The binder covered a largely helical surface of bacterial Endonuclease V, where leucine and alanine side chains formed a nonpolar patch bordered by acidic residues and lysines. Binding measurements contributed nothing to this account, and every structure and effect is a prediction.

Target sequence: MILAVDVQYDADCGYAAGLLFERWDALTPAATICKKQAGVGEYVPGEFYKRELPCILALLGELDQLPEVVVIDGFVFLDGHSHAGLGKHLYDALDGKAKVIGVAKTSYAGIGDNYKLLRGDSIKPLFITCIGLELAEAKEHIAAMHGPHRMPVLLKTVDRICREQALAGAAGIAQDLPQS

Starting binder, a 67-residue minibinder: QDFFFNFFKKRLSPKQFKDFQKEYMELEEKYKKKVEEAGGETKEIFKEYMREFTDLFRKYVRAAFSQ

Computed backbone of the complex, before any changes:
């Protein structure tokens, strides 16, 4: 199983969403999971991403088994190989029991061209970083994901669901999501 | 209240899960105080927090897979 995750914030709450799927080219998820975490505290701008990692771990904690691969919106390594990002911290927190792939829409200074992936007709690359598997394999997986544009459909879907959960929470309305 | 991780609750002993909860709360309070006392740049505090948080979760992930 593969899990794509995203996190959004509103007030002192973190909203995590995840899509489970079995095949990299899946058109639709096998299951959708969401987790709200209250009391995450005030977000410290810039380098303080402590709120994001606990939200992802809480979401993973709803599963009976860890996925083989977790896909995050961001970086495993900020420079591709040594400067730990969110994904490296996630991998270490899970004791390497799940592989992690980071998919980022914008570059970080110093990241090399070998981390770039072009999809569809886009001239704007995605930036792929990973741990627990080879970079070439991670790039092949993301390239195989369903969708005709730069961002895979399932990664756009998890972002949309996450934003909808955060907006519903701010309005005091929780949405029930379909389960497989 | 909702500091808990259902995966840990299902796989850890009741004592181990209580220990996790306590250690997590102590870690969060420790770094809340450090941020309040810094009065400025928090970059190094953030690095320390991430290291300790990661080590805490890894400890209990290892325990959960040892059951």
């Amino acid at each position: 199983m593969i899990l794509a995750v995203d996190v959004q914030y509103d007030a002192d709450c973190g909203y995590a969403a995840g899509l489970l799927f079995e095949r990299w080219d899946a058109l639709t998820p096998a299951a959708t999971i969401c987790k709200k975490q209250a009391g995450v505290g005030e977000y410290v701008p810039g380098e303080f991403y402590k709120r994001e990692l606990p939200c992802i771990l809480a979401l993973l904690g709803e599963l009976d088994q860890l996925p083989e691969v977790v896909v995050i919106d961001g970086f495993v390594f900020l420079d591709g190989h040594s400067h730990a990002g969110l994904g490296k911290h996630l991998y270490d927190a899970l004791d390497g029991k799940a592989k992690v792939i980071g998919v980022a829409k914008t570059s970080y200074a110093g990241i090399g061209d070998n981390y770039k992936l072009l999809r569809g007709d886009s001239i704007k690359p995605l930036f792929i970083t990973c741990i627990g598997l080879e970079l070439a394999e991670a790039k092949e997986h993301i390239a195989a994901m369903h969708g005709p544009h730069r961002m895979p459909v399932l990664l756009k879907t998890v972002d949309r669901i996450c934003r909808e959960q955060a907006l519903a929470g701010a309005a005091g309305i929780a949405q029930d999501l379909p389960q497989s | 209240q909702d500091f808990f991780f259902n995966f840990f609750k299902k796989r850890l002993s009741p004592k181990q899960f209580k220990d996790f909860q306590k250690e997590y709360m102590e870690l969060e309070e420790k770094y809340k105080k450090k941020v309040e006392e810094a009065g400025g740049e928090t970059k190094e505090i953030f690095k320390e927090y991430m290291r300790e948080f990661t080590d805490l979760f890894r400890k209990y992930v290892r325990a959960a897979f040892s059951q």

The binder's helix 3 lay across target L53, L57, A93 and L94, while its helix 1 met target G61, E62 and D64. Each design was compared with the parent sequence, the best found up to that point, which changed only where noted.

## Design 1: F46P and M50R

With F46P and M50R, predicted affinity fell sharply, and no reliable pose emerged. In helix 3, F46 had rested against target E47, F48 and Y49, and M50 against target Y49, K50, L53 and H89. Proline can disrupt a helix, and arginine brings charge to a partly nonpolar site, so either could have been responsible.

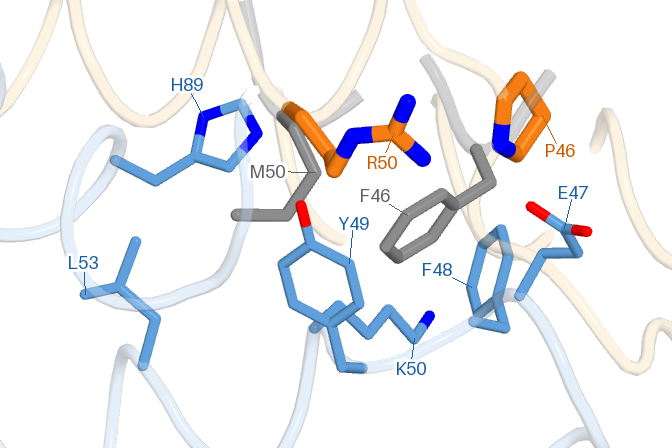
M50R and F46P laid onto the parent's pose near target F48, Y49, L53 and H89, with old side chains gray, new ones orange and target residues blue. Only one of the repeated predictions is pictured each time, with dashes for its possible hydrogen bonds; only those that persist from model to model count as bonds in the text.

## Design 2: K43R and R58H

K43R and R58H were expected to reduce affinity greatly, and the binder's placement became uncertain. K43 had only grazed target E47, but R58 had hydrogen-bonded to the backbone of target D92 and leaned on D95. Histidine, shorter and mostly neutral, may have suited this acidic edge less well.

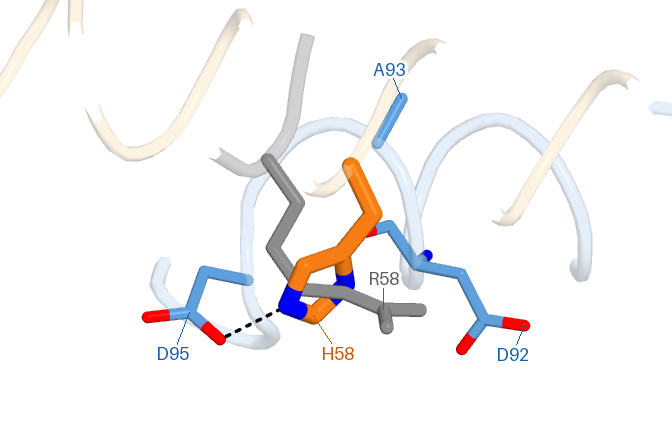
R58H beside target D92, A93 and D95.

## Design 3: F5L and F65V

F5L with F65V brought a steep fall in predicted affinity and left no dependable pose. F5 had made no lasting target contact, whereas F65, near the end of helix 3, had covered target L66 and K97. Valine perhaps lacked the reach to replace that ring.

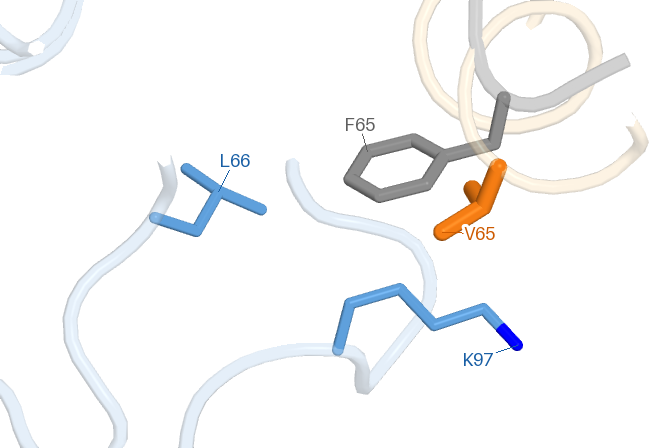
F65V beside target L66 and K97.

## Design 4: E41M and T54I

After E41M and T54I, predicted affinity rose, and this became the parent sequence. T54 had touched target D92 and A93; isoleucine kept those contacts and also reached L53 and H89, plausibly extending the nonpolar interface. In the binder's loop, M41 met target V44, where glutamate had made no stable contact. Either mutation could have supplied the gain.

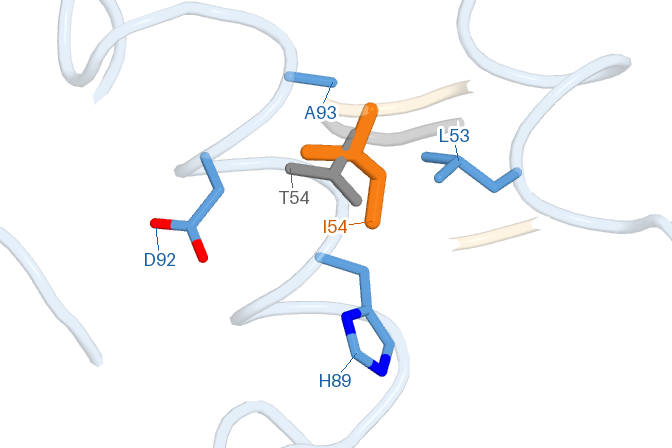
T54I among target L53, H89, D92 and A93.

## Design 5: F46M and F57M

Combining F46M with F57M was expected to reduce affinity. Position 46 lost its faint contact with target Y49 and K50, while M57 still met target L57 and A93, perhaps less snugly than the rigid ring. The binder also shifted, losing a salt bridge from its E28 and a hydrogen bond from its Y49, both to target R51.

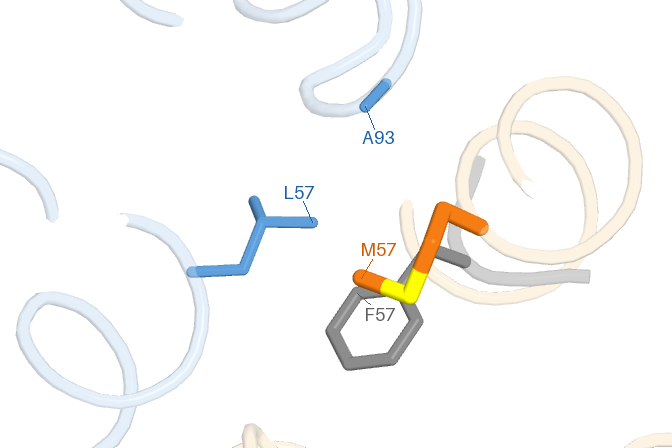
F57M against target L57 and A93.

## Design 6: F4W and K43Y

F4W and K43Y sent predicted affinity far down, and the complex could not be modelled with confidence. F4, in helix 1, had nestled against target L57, L60 and G61, where tryptophan may have been too bulky. K43 had no regular target partner, although its replacement could also have mattered.

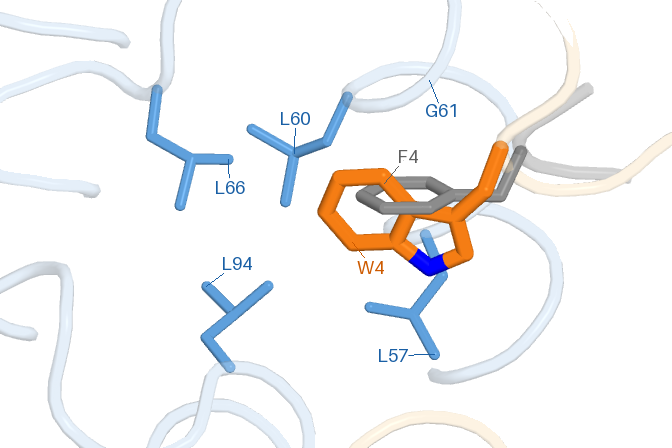
F4W near target L57, L60, G61 and L94.

## Design 7: V61A and F65D

For V61A with F65D, predicted affinity fell heavily, with no trustworthy pose. V61 had sat against target L94 and D95, and F65 against target L66 and K97. Shrinking one side chain and charging the other probably stripped nonpolar cover from these leucines.

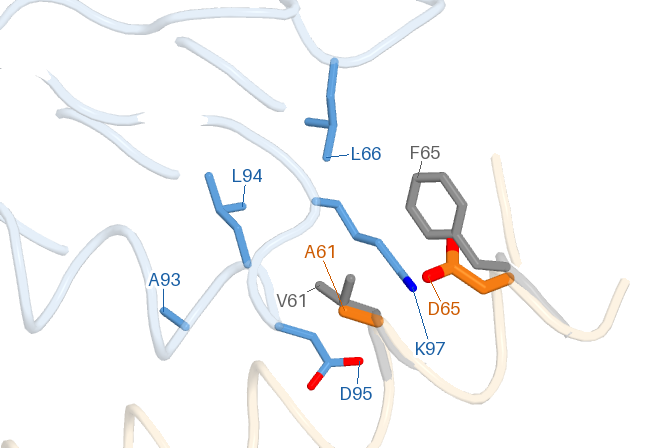
F65D and V61A laid onto the parent's pose near target L66, L94, D95 and K97.

## Design 8: K10E and R58Y

K10E and R58Y lowered predicted affinity. K10 had formed a salt bridge with target D64, and R58 with target D92. The binder now adopted a different pose, with E10 unpartnered and Y58 against target T28, P29 and T157, hydrogen-bonding to T32. Losing these positive charges may have made the original site less attractive.

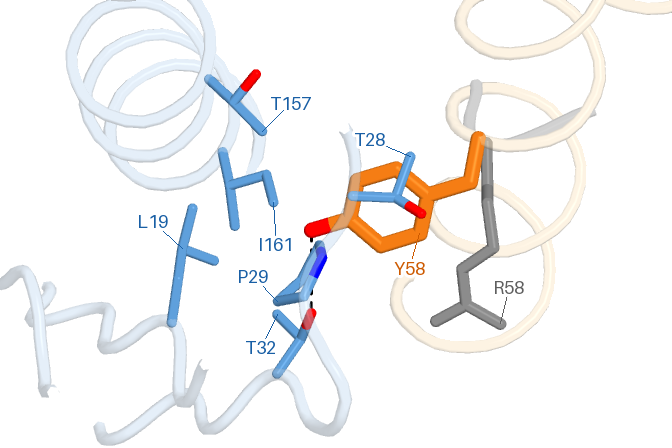
R58Y near target T28, P29, T32 and T157, with the old binder laid onto the new pose.

## Design 9: F3P, F46M and A63I

Together, F3P, F46M and A63I were expected to enhance affinity greatly, giving a new parent sequence. F3 had lain on target P54, L57 and A58; P3, at the start of helix 1 where proline is readily tolerated, touched target Q37 instead. M46 went from phenylalanine's faint contacts to resting on target V44 and K50, while position 63 stayed off the interface.

The pose shifted, again losing the bonds to target R51. Binder F7 gave up its backbone hydrogen bond to target G61 but gained L60 and L94, and binder R11 bonded to the backbone of target L63. This reseating may explain the rise, though no single mutation could be credited.

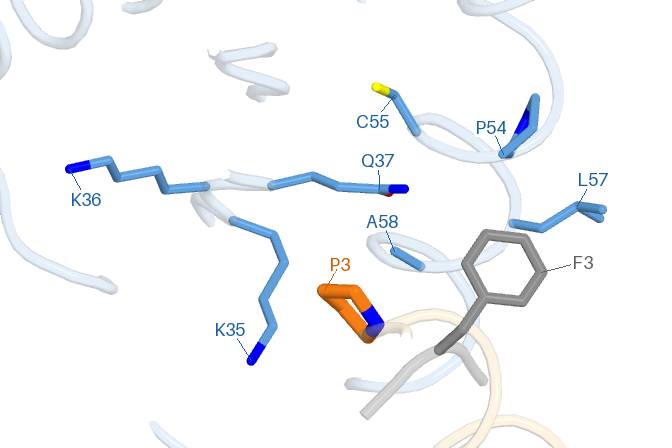
F3P near target Q37, P54, L57 and A58.

## Design 10: K47D and F57M

Predicted affinity under K47D and F57M fell a long way. Position 47 lost a glancing contact with target K50. M57 retained target L57 and A93, but binder F7 slipped off target L60 and L94, suggesting that the ring at 57 had helped seat helix 1.

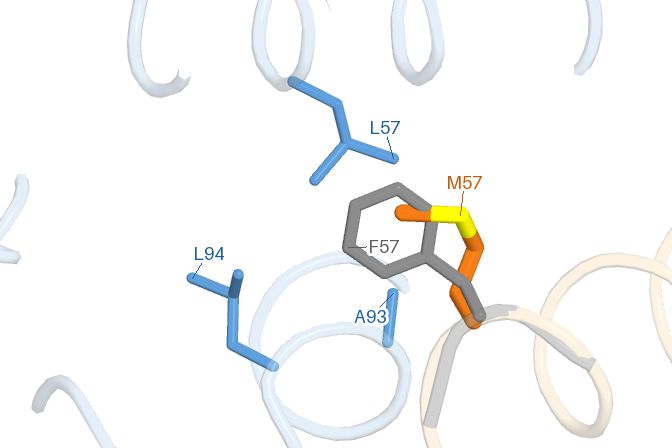
F57M beside target L57, A93 and L94.

## Design 11: K18E and K43P

K18E, in helix 2, and K43P, early in helix 3, were expected to reduce affinity substantially. Neither position held a steady target contact before or after, so the contacts offered no explanation. Altered binder charge or backbone shape was a possible cause.

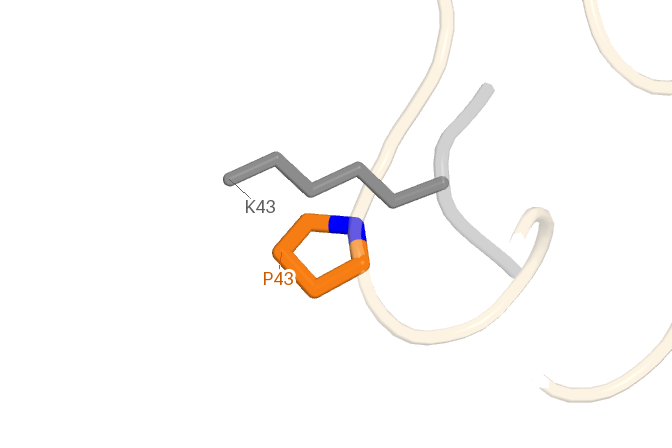
K43P, with no target residue close enough to be drawn.

## Design 12: F17Y and K43P

Pairing F17Y with K43P produced a large fall in predicted affinity. Both positions stayed off the interface, yet binder F7 lost target L60 and L94, and binder R11 lost its hydrogen bond to the backbone of target D64. The effect on helix 1 was presumably indirect.

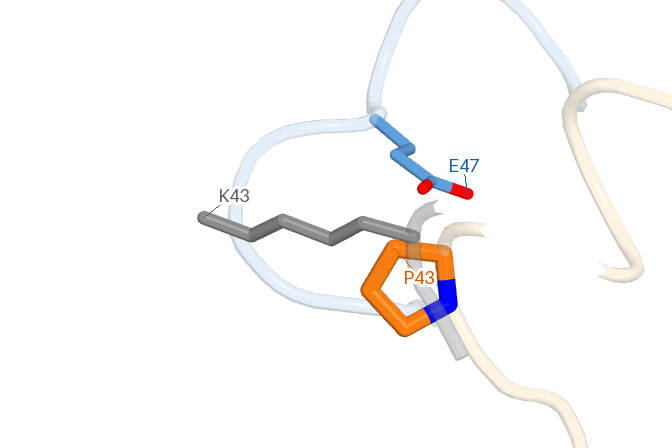
K43P near target E47.

## Design 13: E36K and F57M

When E36K accompanied F57M, predicted affinity fell steeply. Position 36, in helix 2, had no stable target contact either way, and M57 kept the same partners as phenylalanine. Although binder F53 gained target L53, binder F4 lost target A58 and F7 lost target L60, again hinting at a loosened helix 1.

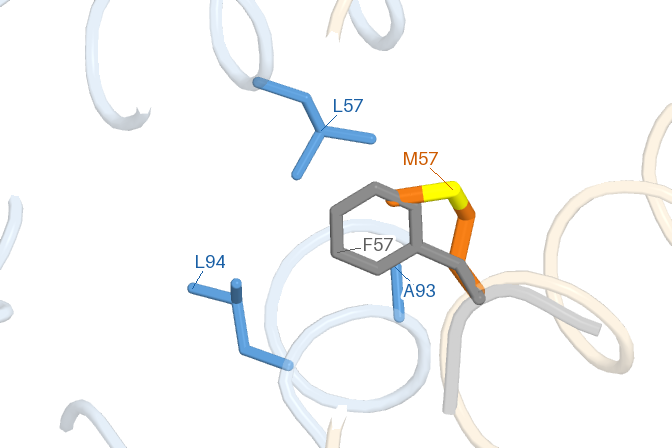
F57M with target L57, A93 and L94.

## Design 14: K43P, D55E and F57M

The combination of K43P, D55E and F57M was expected to reduce affinity severely. Positions 43 and 55 remained unpartnered, and M57 still touched target L57 and A93. Binder M50 gained target Y49, but binder F4, F7 and F53 lost target A58, L94 and L57, respectively, which suggested poorer packing on the nonpolar patch.

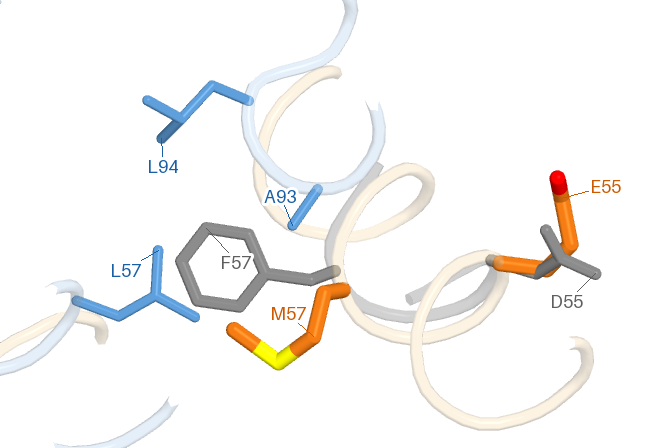
F57M and D55E near target L57, A93 and L94.

## Design 15: D2E and K47D

D2E and K47D raised predicted affinity, and the result became the parent sequence. E2 brushed target Q37 and Y43, where aspartate had no lasting contact, while D47 gave up lysine's marginal contact with target K50. Removing a positive charge near that lysine may have helped, though such small contact changes explained little. K47D's presence here made F57M the likelier liability in design 10.

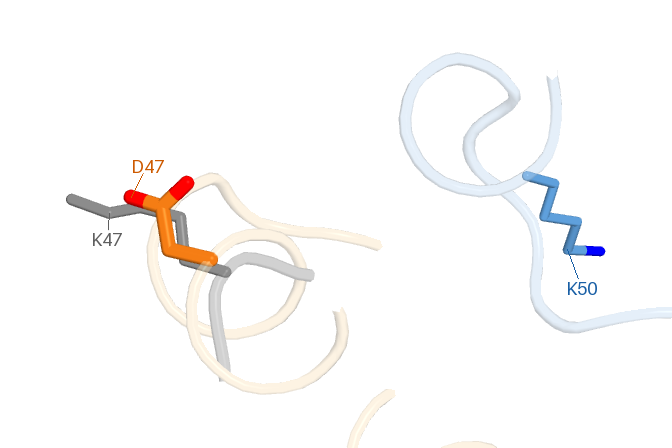
K47D near target K50.

## Design 16: F4N and K43P

With F4N and K43P, predicted affinity dropped sharply. F4 had covered target P54, L57 and A58, but the small, polar N4 merely skimmed target E62; P43 newly grazed target V44. The pose shifted, and binder F7 left target L60 and G61. New hydrogen bonds from binder N6 apparently could not offset the lost packing.

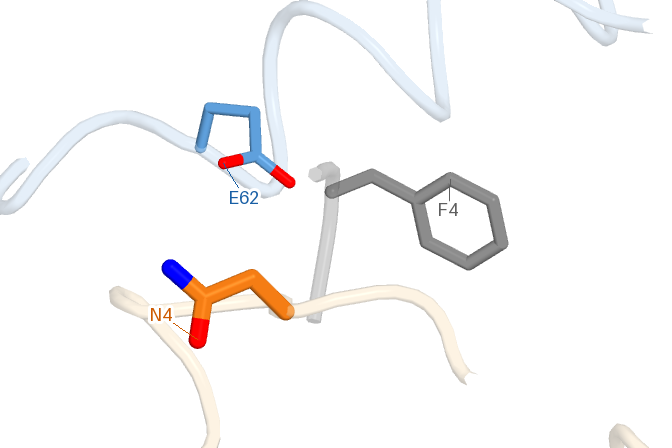
F4N near target E62, with the old binder laid onto the new pose.

## What the predictions favored

Design 15 was best overall, carrying D2E, F3P, E41M, F46M, K47D, T54I and A63I. Its interface was confidently modelled, and its predicted affinity stood far above the starting binder's.

Final sequence: QEPFFNFFKKRLSPKQFKDFQKEYMELEEKYKKKVEEAGGMTKEIMDEYMREFIDLFRKYVRIAFSQ

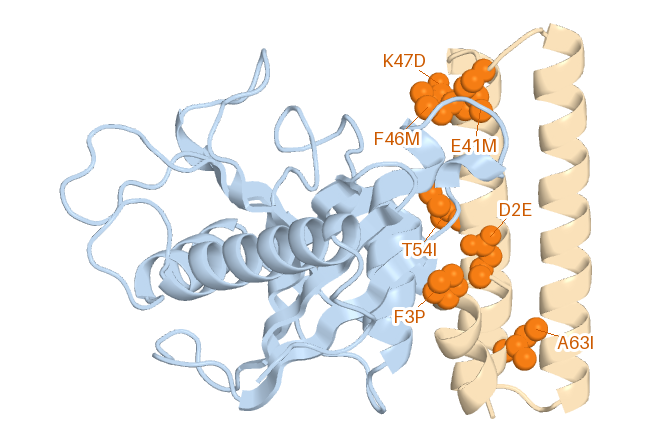
The whole final complex, with the target pale blue, the binder pale orange and side chains that differ from the start as orange spheres.

The predictions favored nonpolar cover for the target's leucines: phenylalanine at binder positions 4, 7, 53 and 57 over target L53, L57, L60 and L94, flanked by binder M50, I54, V61 and F65. At the rim, they favored positive side chains, with binder K10 beside target D64 and binder R58 and R62 beside target D95. Binder N6 and R11 added hydrogen bonds to target E62 and the backbone of L63 and D64.

Because mutations always came in groups, the cautions remained inferences. The predictions argued against tryptophan or asparagine at binder position 4, methionine at 57, smaller or charged residues at 61 and 65, and removing the positive charges at 10 and 58. They also favored keeping K43: despite its scant target contact, every design that replaced it had much lower predicted affinity.